# Shaping a minibinder against SS18 like 2

A lone tyrosine stands out among the leucines and isoleucines of a helical binding site on SS18 like 2 from owls (Strigidae). The binder is a 92-residue miniprotein.

Target sequence: MLKTKSGHLCLYMYMKLLEENDQLIRCIVEYQSKGRATDCVQYQHILHRNLIYLATIADATPPSSQKTVD

Starting binder: MSKEIEKLIKKGIKRKIILKPYAKEIKKKKKKKKKKKKEEEEEEEILEIIELVIEVADKMGEKLAKETGSPEAAEVFKKLLRQALLLLKLAN

Predicted complex (target, then binder):
């Protein structure tokens, strides 16, 4: 019943990362709609790293996260 | 669009079932890109990112439902699915 103390802290961290990812995706969408896809490659890398971190916390195994990270 | 996803969750439809058609679409797109050998690494990374978002949405939703309760888990699931849908439009 009261097993959520550390879960509350983790939730804030998840929500902050999700907010950052939302902003990164908005930037990527905007750049691609303007034909500036190469300008958002770094945002894609950051987004990818954030999602690998979230997957690790969620006890999920990304399909090839260790291989595609450079 | 998040209302439709909430209704599916409330109907007891499992997150995996909701995510399944999108995961299949991503796998098909990845197979086609491999075959063509055409080089647009950004698109490959986008597809892998979407696949990862779907995986996170599934697992994080389960984790948060256990730790914090269903409303927060549904909120996280909705955010991740919306992010995956936005990214899928970029991959098209």
């Amino acid at each position: 019943m009261l097993k959520t103390k550390s879960g509350h802290l983790c939730l804030y961290m998840y929500m902050k990362l999700l907010e950052e990812n939302d902003q990164l995706i908005r930037c990527i969408v905007e750049y691609q709609s303007k034909g500036r896809a190469t300008d958002c490659v770094q945002y894609q890398h950051i987004l990818h790293r954030n999602l690998i971190y979230l997957a690790t916390i969620a006890d999920a195994t990304p399909p090839s996260s260790q291989k595609t990270v450079d | 669009m998040s209302k439709e996803i909430e209704k599916l969750i409330k109907k007891g439809i499992k997150r995996k079932i909701i995510l399944k058609p999108y995961a299949k679409e991503i796998k098909k797109k990845k197979k086609k890109k491999k075959k063509k050998k055409k080089e647009e690494e950004e698109e490959e990374e986008i597809l892998e990112i979407i696949e990862l978002v779907i995986e996170v949405a599934d697992k994080m939703g389960e984790k948060l439902a256990k730790e914090t309760g269903s409303p927060e888990a549904a909120e996280v699931f909705k955010k991740l699915l919306r992010q995956a849908l936005l990214l899928l439009k970029l991959a098209n």

All structures and binding effects here are computed, and none comes from experiment.

The binder's second helix runs along the target from Q44 to A60 and reaches target Y14, while its third helix covers target L11 to Q32. Every change is in the binder, and target residues are labelled as such. Each design is compared with the working design, the best so far.

## Design 1: E51Q, E75L, L87E

E51 and E75 only graze target P63 and M15, respectively, while L87 rests against target I25 and L47. The changes are predicted to weaken binding greatly, and no reliable complex emerges. Putting a charge against two hydrocarbon side chains is the likeliest cause, though L87E is not tested alone.

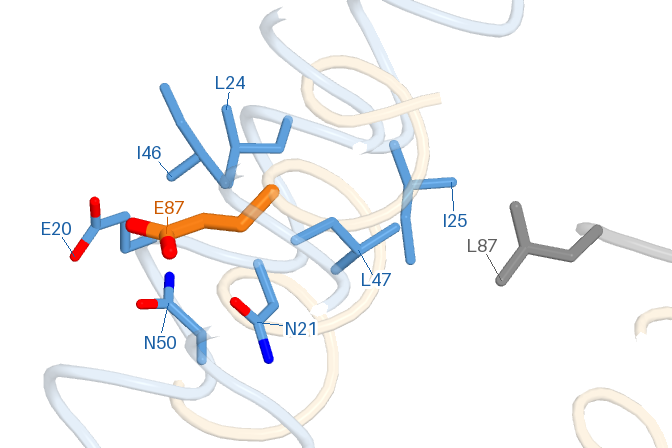
L87E, overlaid on the earlier pose near target I25 and L47, with the old side chain gray, the new one orange and target residues blue. Each close-up shows one of several predicted models, with close polar atoms joined by dashes; some don't hold up in repeat predictions, and the text doesn't count them.

## Design 2: E42D, K59M, E67D

E42 brushes the target around V41 and Q44, K59 lies against target A58 and A60, and E67 skims target G7. Predicted binding is far weaker, with no dependable placement of the binder. These modest contacts do not explain so large a loss.

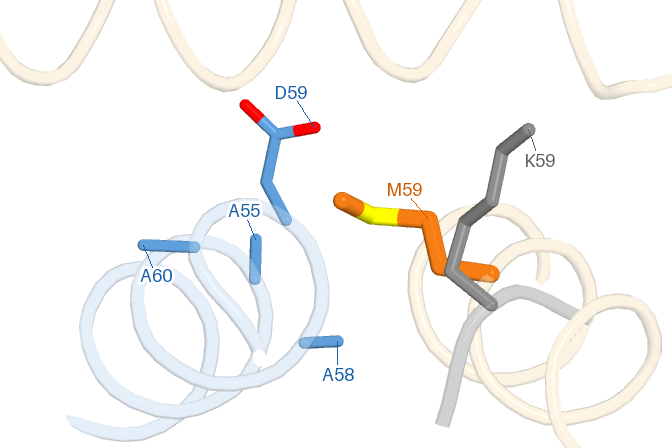
K59M beside target A58, D59 and A60.

## Design 3: E45T, L64I, L87D

E45 contacts target Q44 and hydrogen bonds to target H45. L64 covers target L11 and Y14, and L87 meets target I25 and L47. Again the changes are predicted to weaken binding sharply, leaving the pose uncertain. An acid at 87 may be responsible, but threonine and isoleucine also branch near the backbone, which helices accommodate less readily.

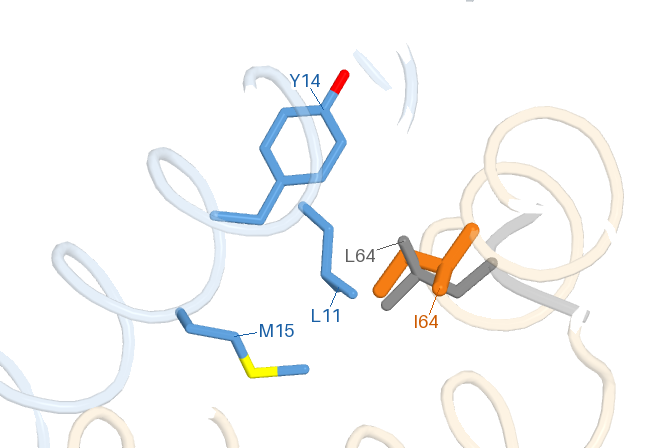
L64I near target L11, Y14 and M15.

## Design 4: V53Y, E55Y, K79R

V53 touches target L51, E55 touches target A60, and K79 lies across target M15 and L18. This combination is predicted to strengthen binding and becomes the working design.

Y53 keeps target L51 and reaches target N21 with a hydrogen bond. Y55 lies against target A55 and D59, hydrogen bonding to the latter, and R79 retains target M15. Binder E42 and E45 gain hydrogen bonds too, although a few contacts elsewhere lapse. Tyrosine plausibly suits both positions because its ring covers nonpolar surface while its hydroxyl can reach a polar neighbor.

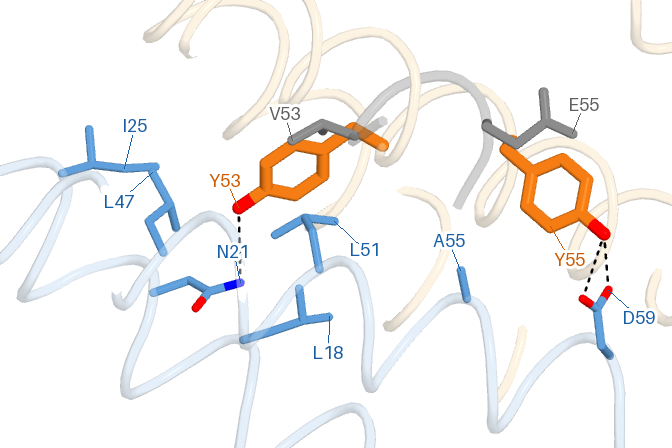
E55Y and V53Y with target N21, L51, A55 and D59.

## Design 5: E42D, Q83Y

E42 makes a backbone hydrogen bond to target Q44. Q83 bonds to the backbone of target L18 and nestles against target N21 and I25. A large weakening of binding is predicted, and no trustworthy pose is found. A rigid ring may not fit where glutamine's slender amide does, but E42D, shared with design 2, is also suspect.

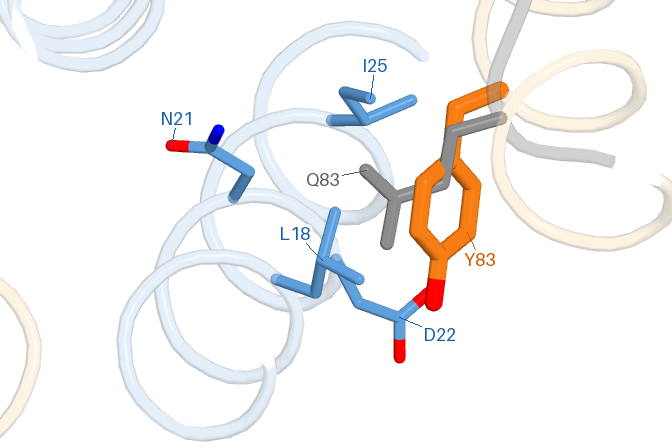
Q83Y among target L18, N21, D22 and I25.

## Design 6: I46L, V76A, R79F

I46 meets target Q44, V76 meets target Y14 and M15, and R79 also meets target M15. The changes are predicted to weaken binding greatly. The binder shifts: F79 settles against target L18 and D22, while L46 and A76 make only glancing contact. Alanine is probably too small to fill valine's place.

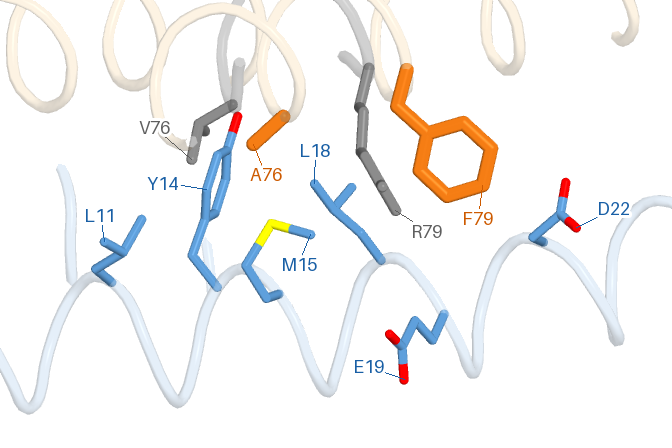
V76A and R79F near target Y14, M15, L18 and D22.

## Design 7: R15Q, K63R, L86T

In the working design, neither R15 nor K63 contacts the target consistently, and L86 touches target I25. Predicted binding strengthens, so all three changes carry forward.

R63 now lies against target L11, T86 keeps target I25, and Q15 stays out of the interface. Arginine's longer reach and flat end group offer the most visible explanation, although its share cannot be separated from the others.

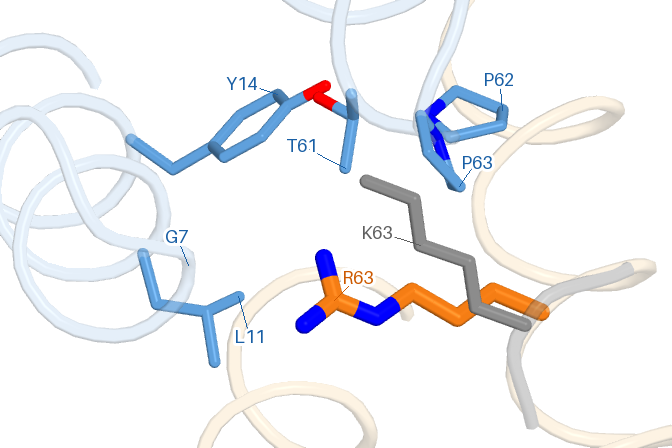
K63R near target G7, L11 and Y14.

## Design 8: Y55L, V56K, T86S

Y55 covers target A55 and bonds to target D59, V56 sits against target L54 and A55, and T86 touches target I25. Binding is predicted to weaken drastically, with no convincing complex. Leucine cannot supply the side-chain hydrogen bond, and lysine brings charge to a nonpolar patch. Either could contribute.

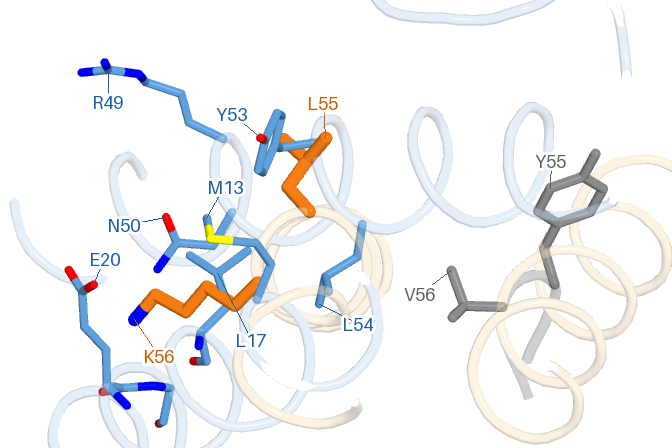
V56K and Y55L, overlaid on the earlier pose, with target residues including L17, N50, Y53 and L54.

## Design 9: E48L, R63K, E75D

E48 touches target H48, R63 touches target L11, and E75 touches target M15. These changes are predicted to weaken binding. L48 keeps its partner, but K63 turns to target T61, and both D75 and R79 lose target M15. Thinner coverage of the target's L11 and M15 surface may account for the decline.

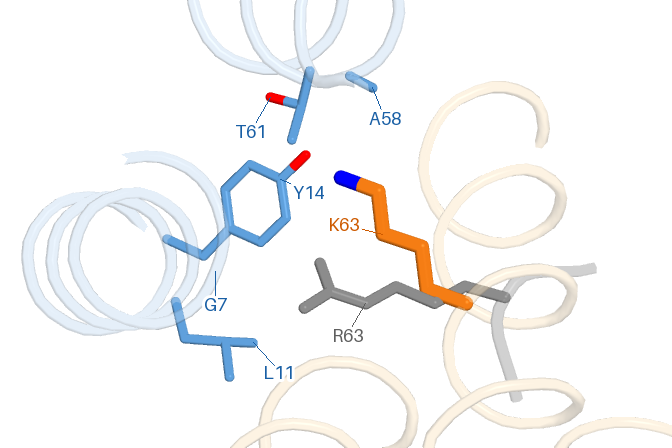
R63K with target L11, Y14 and T61.

## Design 10: E48N, I49T, V56A

E48 contacts target H48, I49 spans target L47, H48 and L51, and V56 meets target L54 and A55. The prediction is much weaker binding.

N48 loses steady contact, T49 trades its packing for a hydrogen bond to target H48, and A56 scarcely reaches target A55. R79 and Q83 gain polar links to target D22, but these apparently cannot offset the lost packing and lost hydrogen bonds to target Q44.

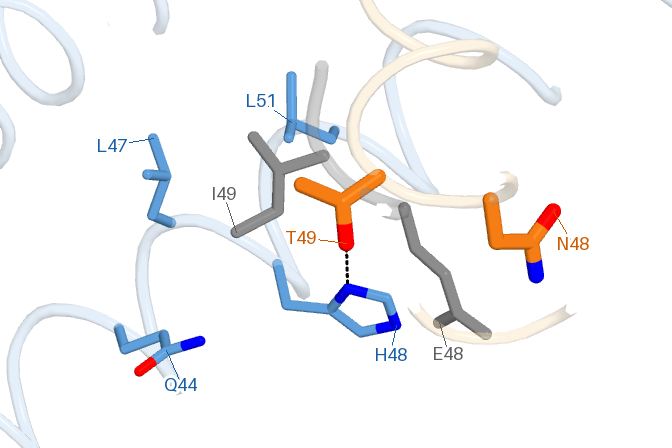
I49T and E48N beside target L47, H48 and L51.

## Design 11: E45A, I49V, L80I

E45 hydrogen bonds to target Q44, H45 and H48. I49 lies against target L47, H48 and L51, and L80 against target L18. Together the changes are predicted to weaken binding. I80 keeps its contact, but V49 no longer reaches target L47, and A45 only grazes target Q44. Both the lost polar network and the smaller residue at 49 are plausible causes.

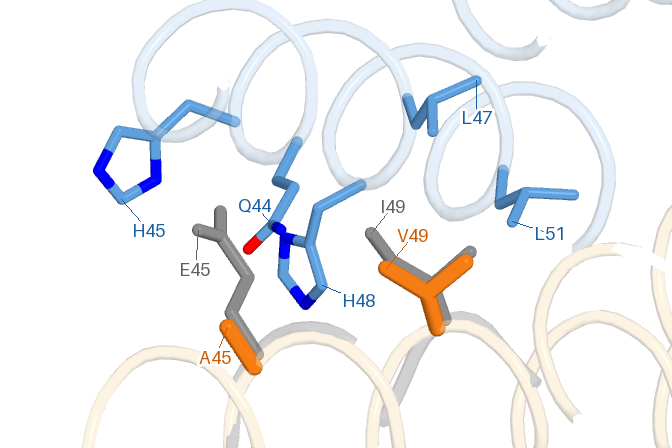
I49V and E45A with target Q44, H45, L47, H48 and L51.

## Design 12: E48H, L52V, V56M

E48 meets target H48, L52 meets target L51 and I52, and V56 meets target L54 and A55. Predicted binding weakens severely.

The histidine keeps glutamate's partner, V52 loses target I52, and M56 extends to target Y14 and A58. Binder E42 also loses its backbone bond to target Q44. More contacts need not mean a better fit: methionine may prop the helix away while the shorter valine leaves a gap.

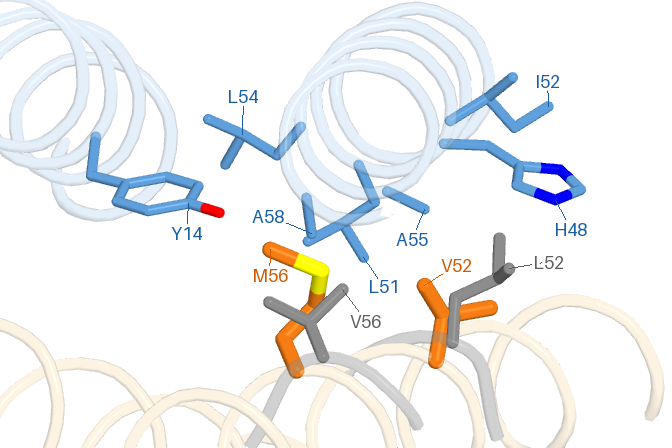
V56M and L52V near target Y14, L51, I52, L54 and A55.

## Design 13: E42F, I46M

E42 touches target V41 and bonds through its backbone to target Q44, which I46 also contacts. The pair is predicted to strengthen binding and enters the working design.

F42 spreads over target A37, T38, C40 and Q44, preserving the backbone bond, and M46 reaches target I28. Binder E45 gives up its hydrogen bond to target Q44. The broad ring and flexible methionine probably gain by burying more surface at this end of the site.

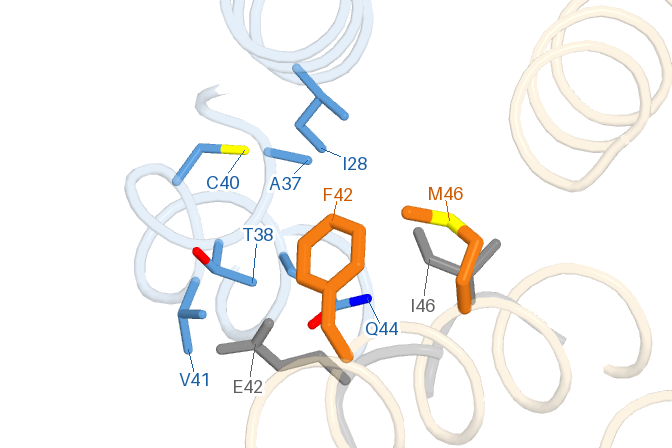
E42F and I46M with target I28, A37, T38, C40 and Q44.

## Design 14: F42R, E45I, R63K

F42 covers the patch around target C40, E45 bonds to target H45 and H48, and R63 touches target L11 and bonds to the backbone of target G7. The changes are predicted to weaken binding. R42 makes contacts but loses target T38, C40 and the backbone bond to target Q44. I45 merely touches target H48, and K63 only skims target T61. Each replacement sheds a hydrogen bond, so the cost may be shared.

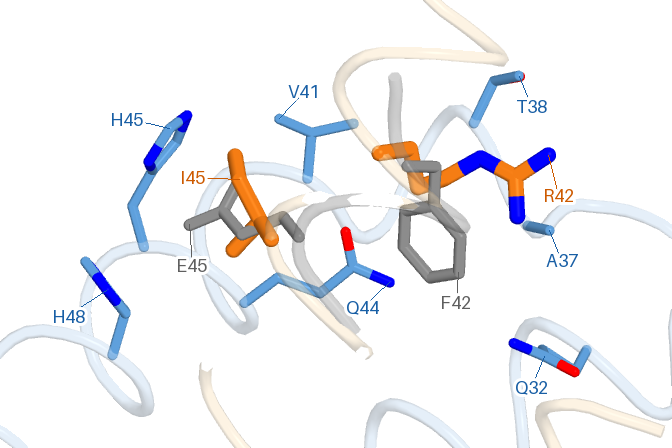
F42R and E45I near target A37, V41, Q44, H45 and H48.

## Design 15: E48Q, E75L

E48 lies against target H48, and E75 against target M15. Predicted binding is essentially unchanged, and the working design stands. Q48 retains its contact. Target M15 gains binder E72 but loses R79, and L75 hardly reaches it. Neither charge seems essential, which also suggests that E75L alone did not cause the loss in design 1.

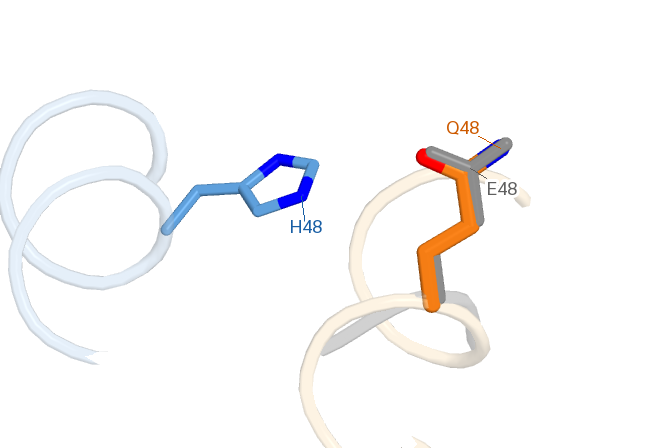
E48Q beside target H48.

## Design 16: E45L, M60V

E45 bonds to target H45 and H48, while M60 contacts target L11 and Y14. Weaker binding is predicted. L45 touches target Q44 and H45 without hydrogen bonding, V60 keeps only target Y14, and binder M46 loses its contacts. Every replacement of E45 has accompanied a predicted loss, suggesting that the histidines favor its carboxylate, although it is never changed alone.

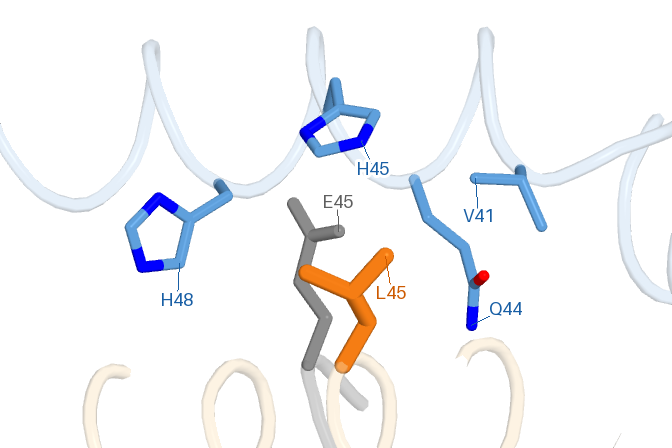
E45L with target Q44, H45 and H48.

## Design 17: V76T, Q83M

V76 fits against target Y14, M15 and L18, and Q83 bonds to the backbone of target L18. These changes are predicted to weaken binding greatly. T76 makes only faint contact, M83 touches target D22 and I25 without the backbone bond, and Y53 loses its bond to target N21. A polar group now faces a nonpolar patch and a nonpolar group replaces a hydrogen bond donor, probably a mismatch at both positions.

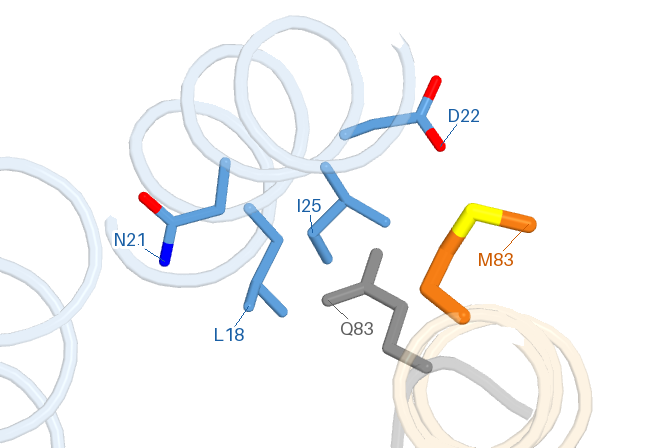
Q83M among target L18, N21, D22 and I25.

## Design 18: Y55R, Q83N

Y55 lies against target A55 and bonds to target D59, while Q83 reaches the backbone of target L18. The pair is predicted to weaken binding.

R55 and K59 form salt bridges with target D59, R79 forms one with target D22, and N83 hydrogen bonds to that same aspartate. Yet the ring's packing and the backbone bond are gone. Salt bridges compete with water and may be a poor exchange for them.

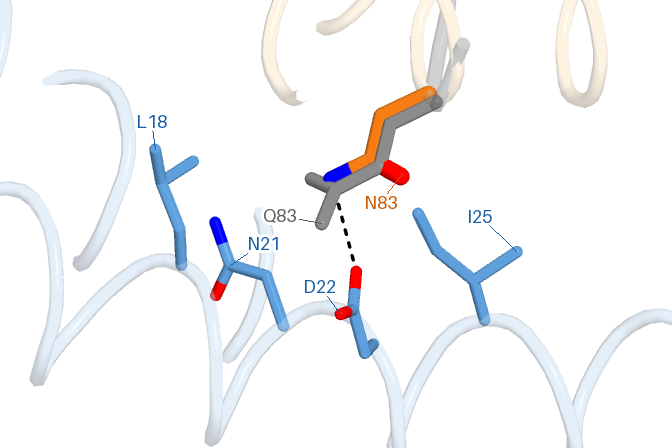
Q83N near target L18, D22 and I25.

## The final design

Design 13 is the best overall, with a confidently modelled interface and far stronger predicted binding than the start. It carries R15Q, E42F, I46M, V53Y, E55Y, K63R, K79R and L86T.

Final binder: MSKEIEKLIKKGIKQKIILKPYAKEIKKKKKKKKKKKKEEEFEEEMLEIIELYIYVADKMGERLAKETGSPEAAEVFKRLLRQALTLLKLAN

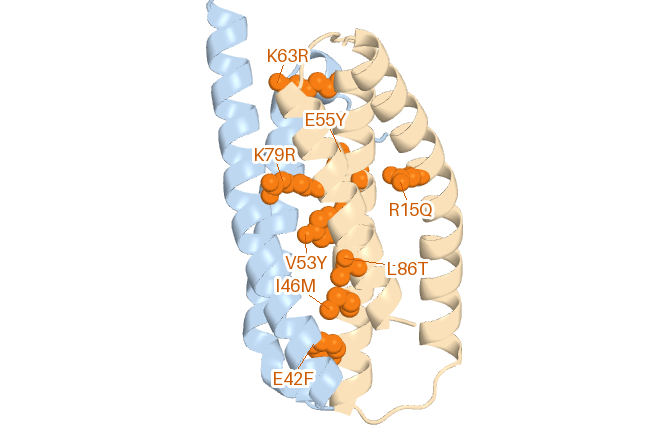
The final complex, with the target pale blue, the binder pale orange and side chains that differ from the start shown as orange spheres.

## What the target wants

Because changes always come in groups, preferences at single positions remain inferences. The predictions favor a closely fitted nonpolar center: binder I49, L52 and V56 along target L47 to A55, M60 and V76 around target Y14, L80 on target L18, and L87 between target I25 and L47. At one end, they favor an aromatic ring at 42 paired with methionine at 46, covering the target around C40 and I28.

The favored polar groups are those that reach specific partners: binder E45 to target H45 and H48, Y53 to target N21, Y55 to target D59, and R63 and Q83 to the backbone of target G7 and L18, respectively. Binder positions 48 and 75 tolerate glutamine and leucine, respectively.

The predictions argue against charge at binder positions 56 or 87, aspartate at 42, smaller or polar residues at 49 and 76, and replacing E45 or Q83. They also disfavor giving up close packing or backbone hydrogen bonds in exchange for salt bridges.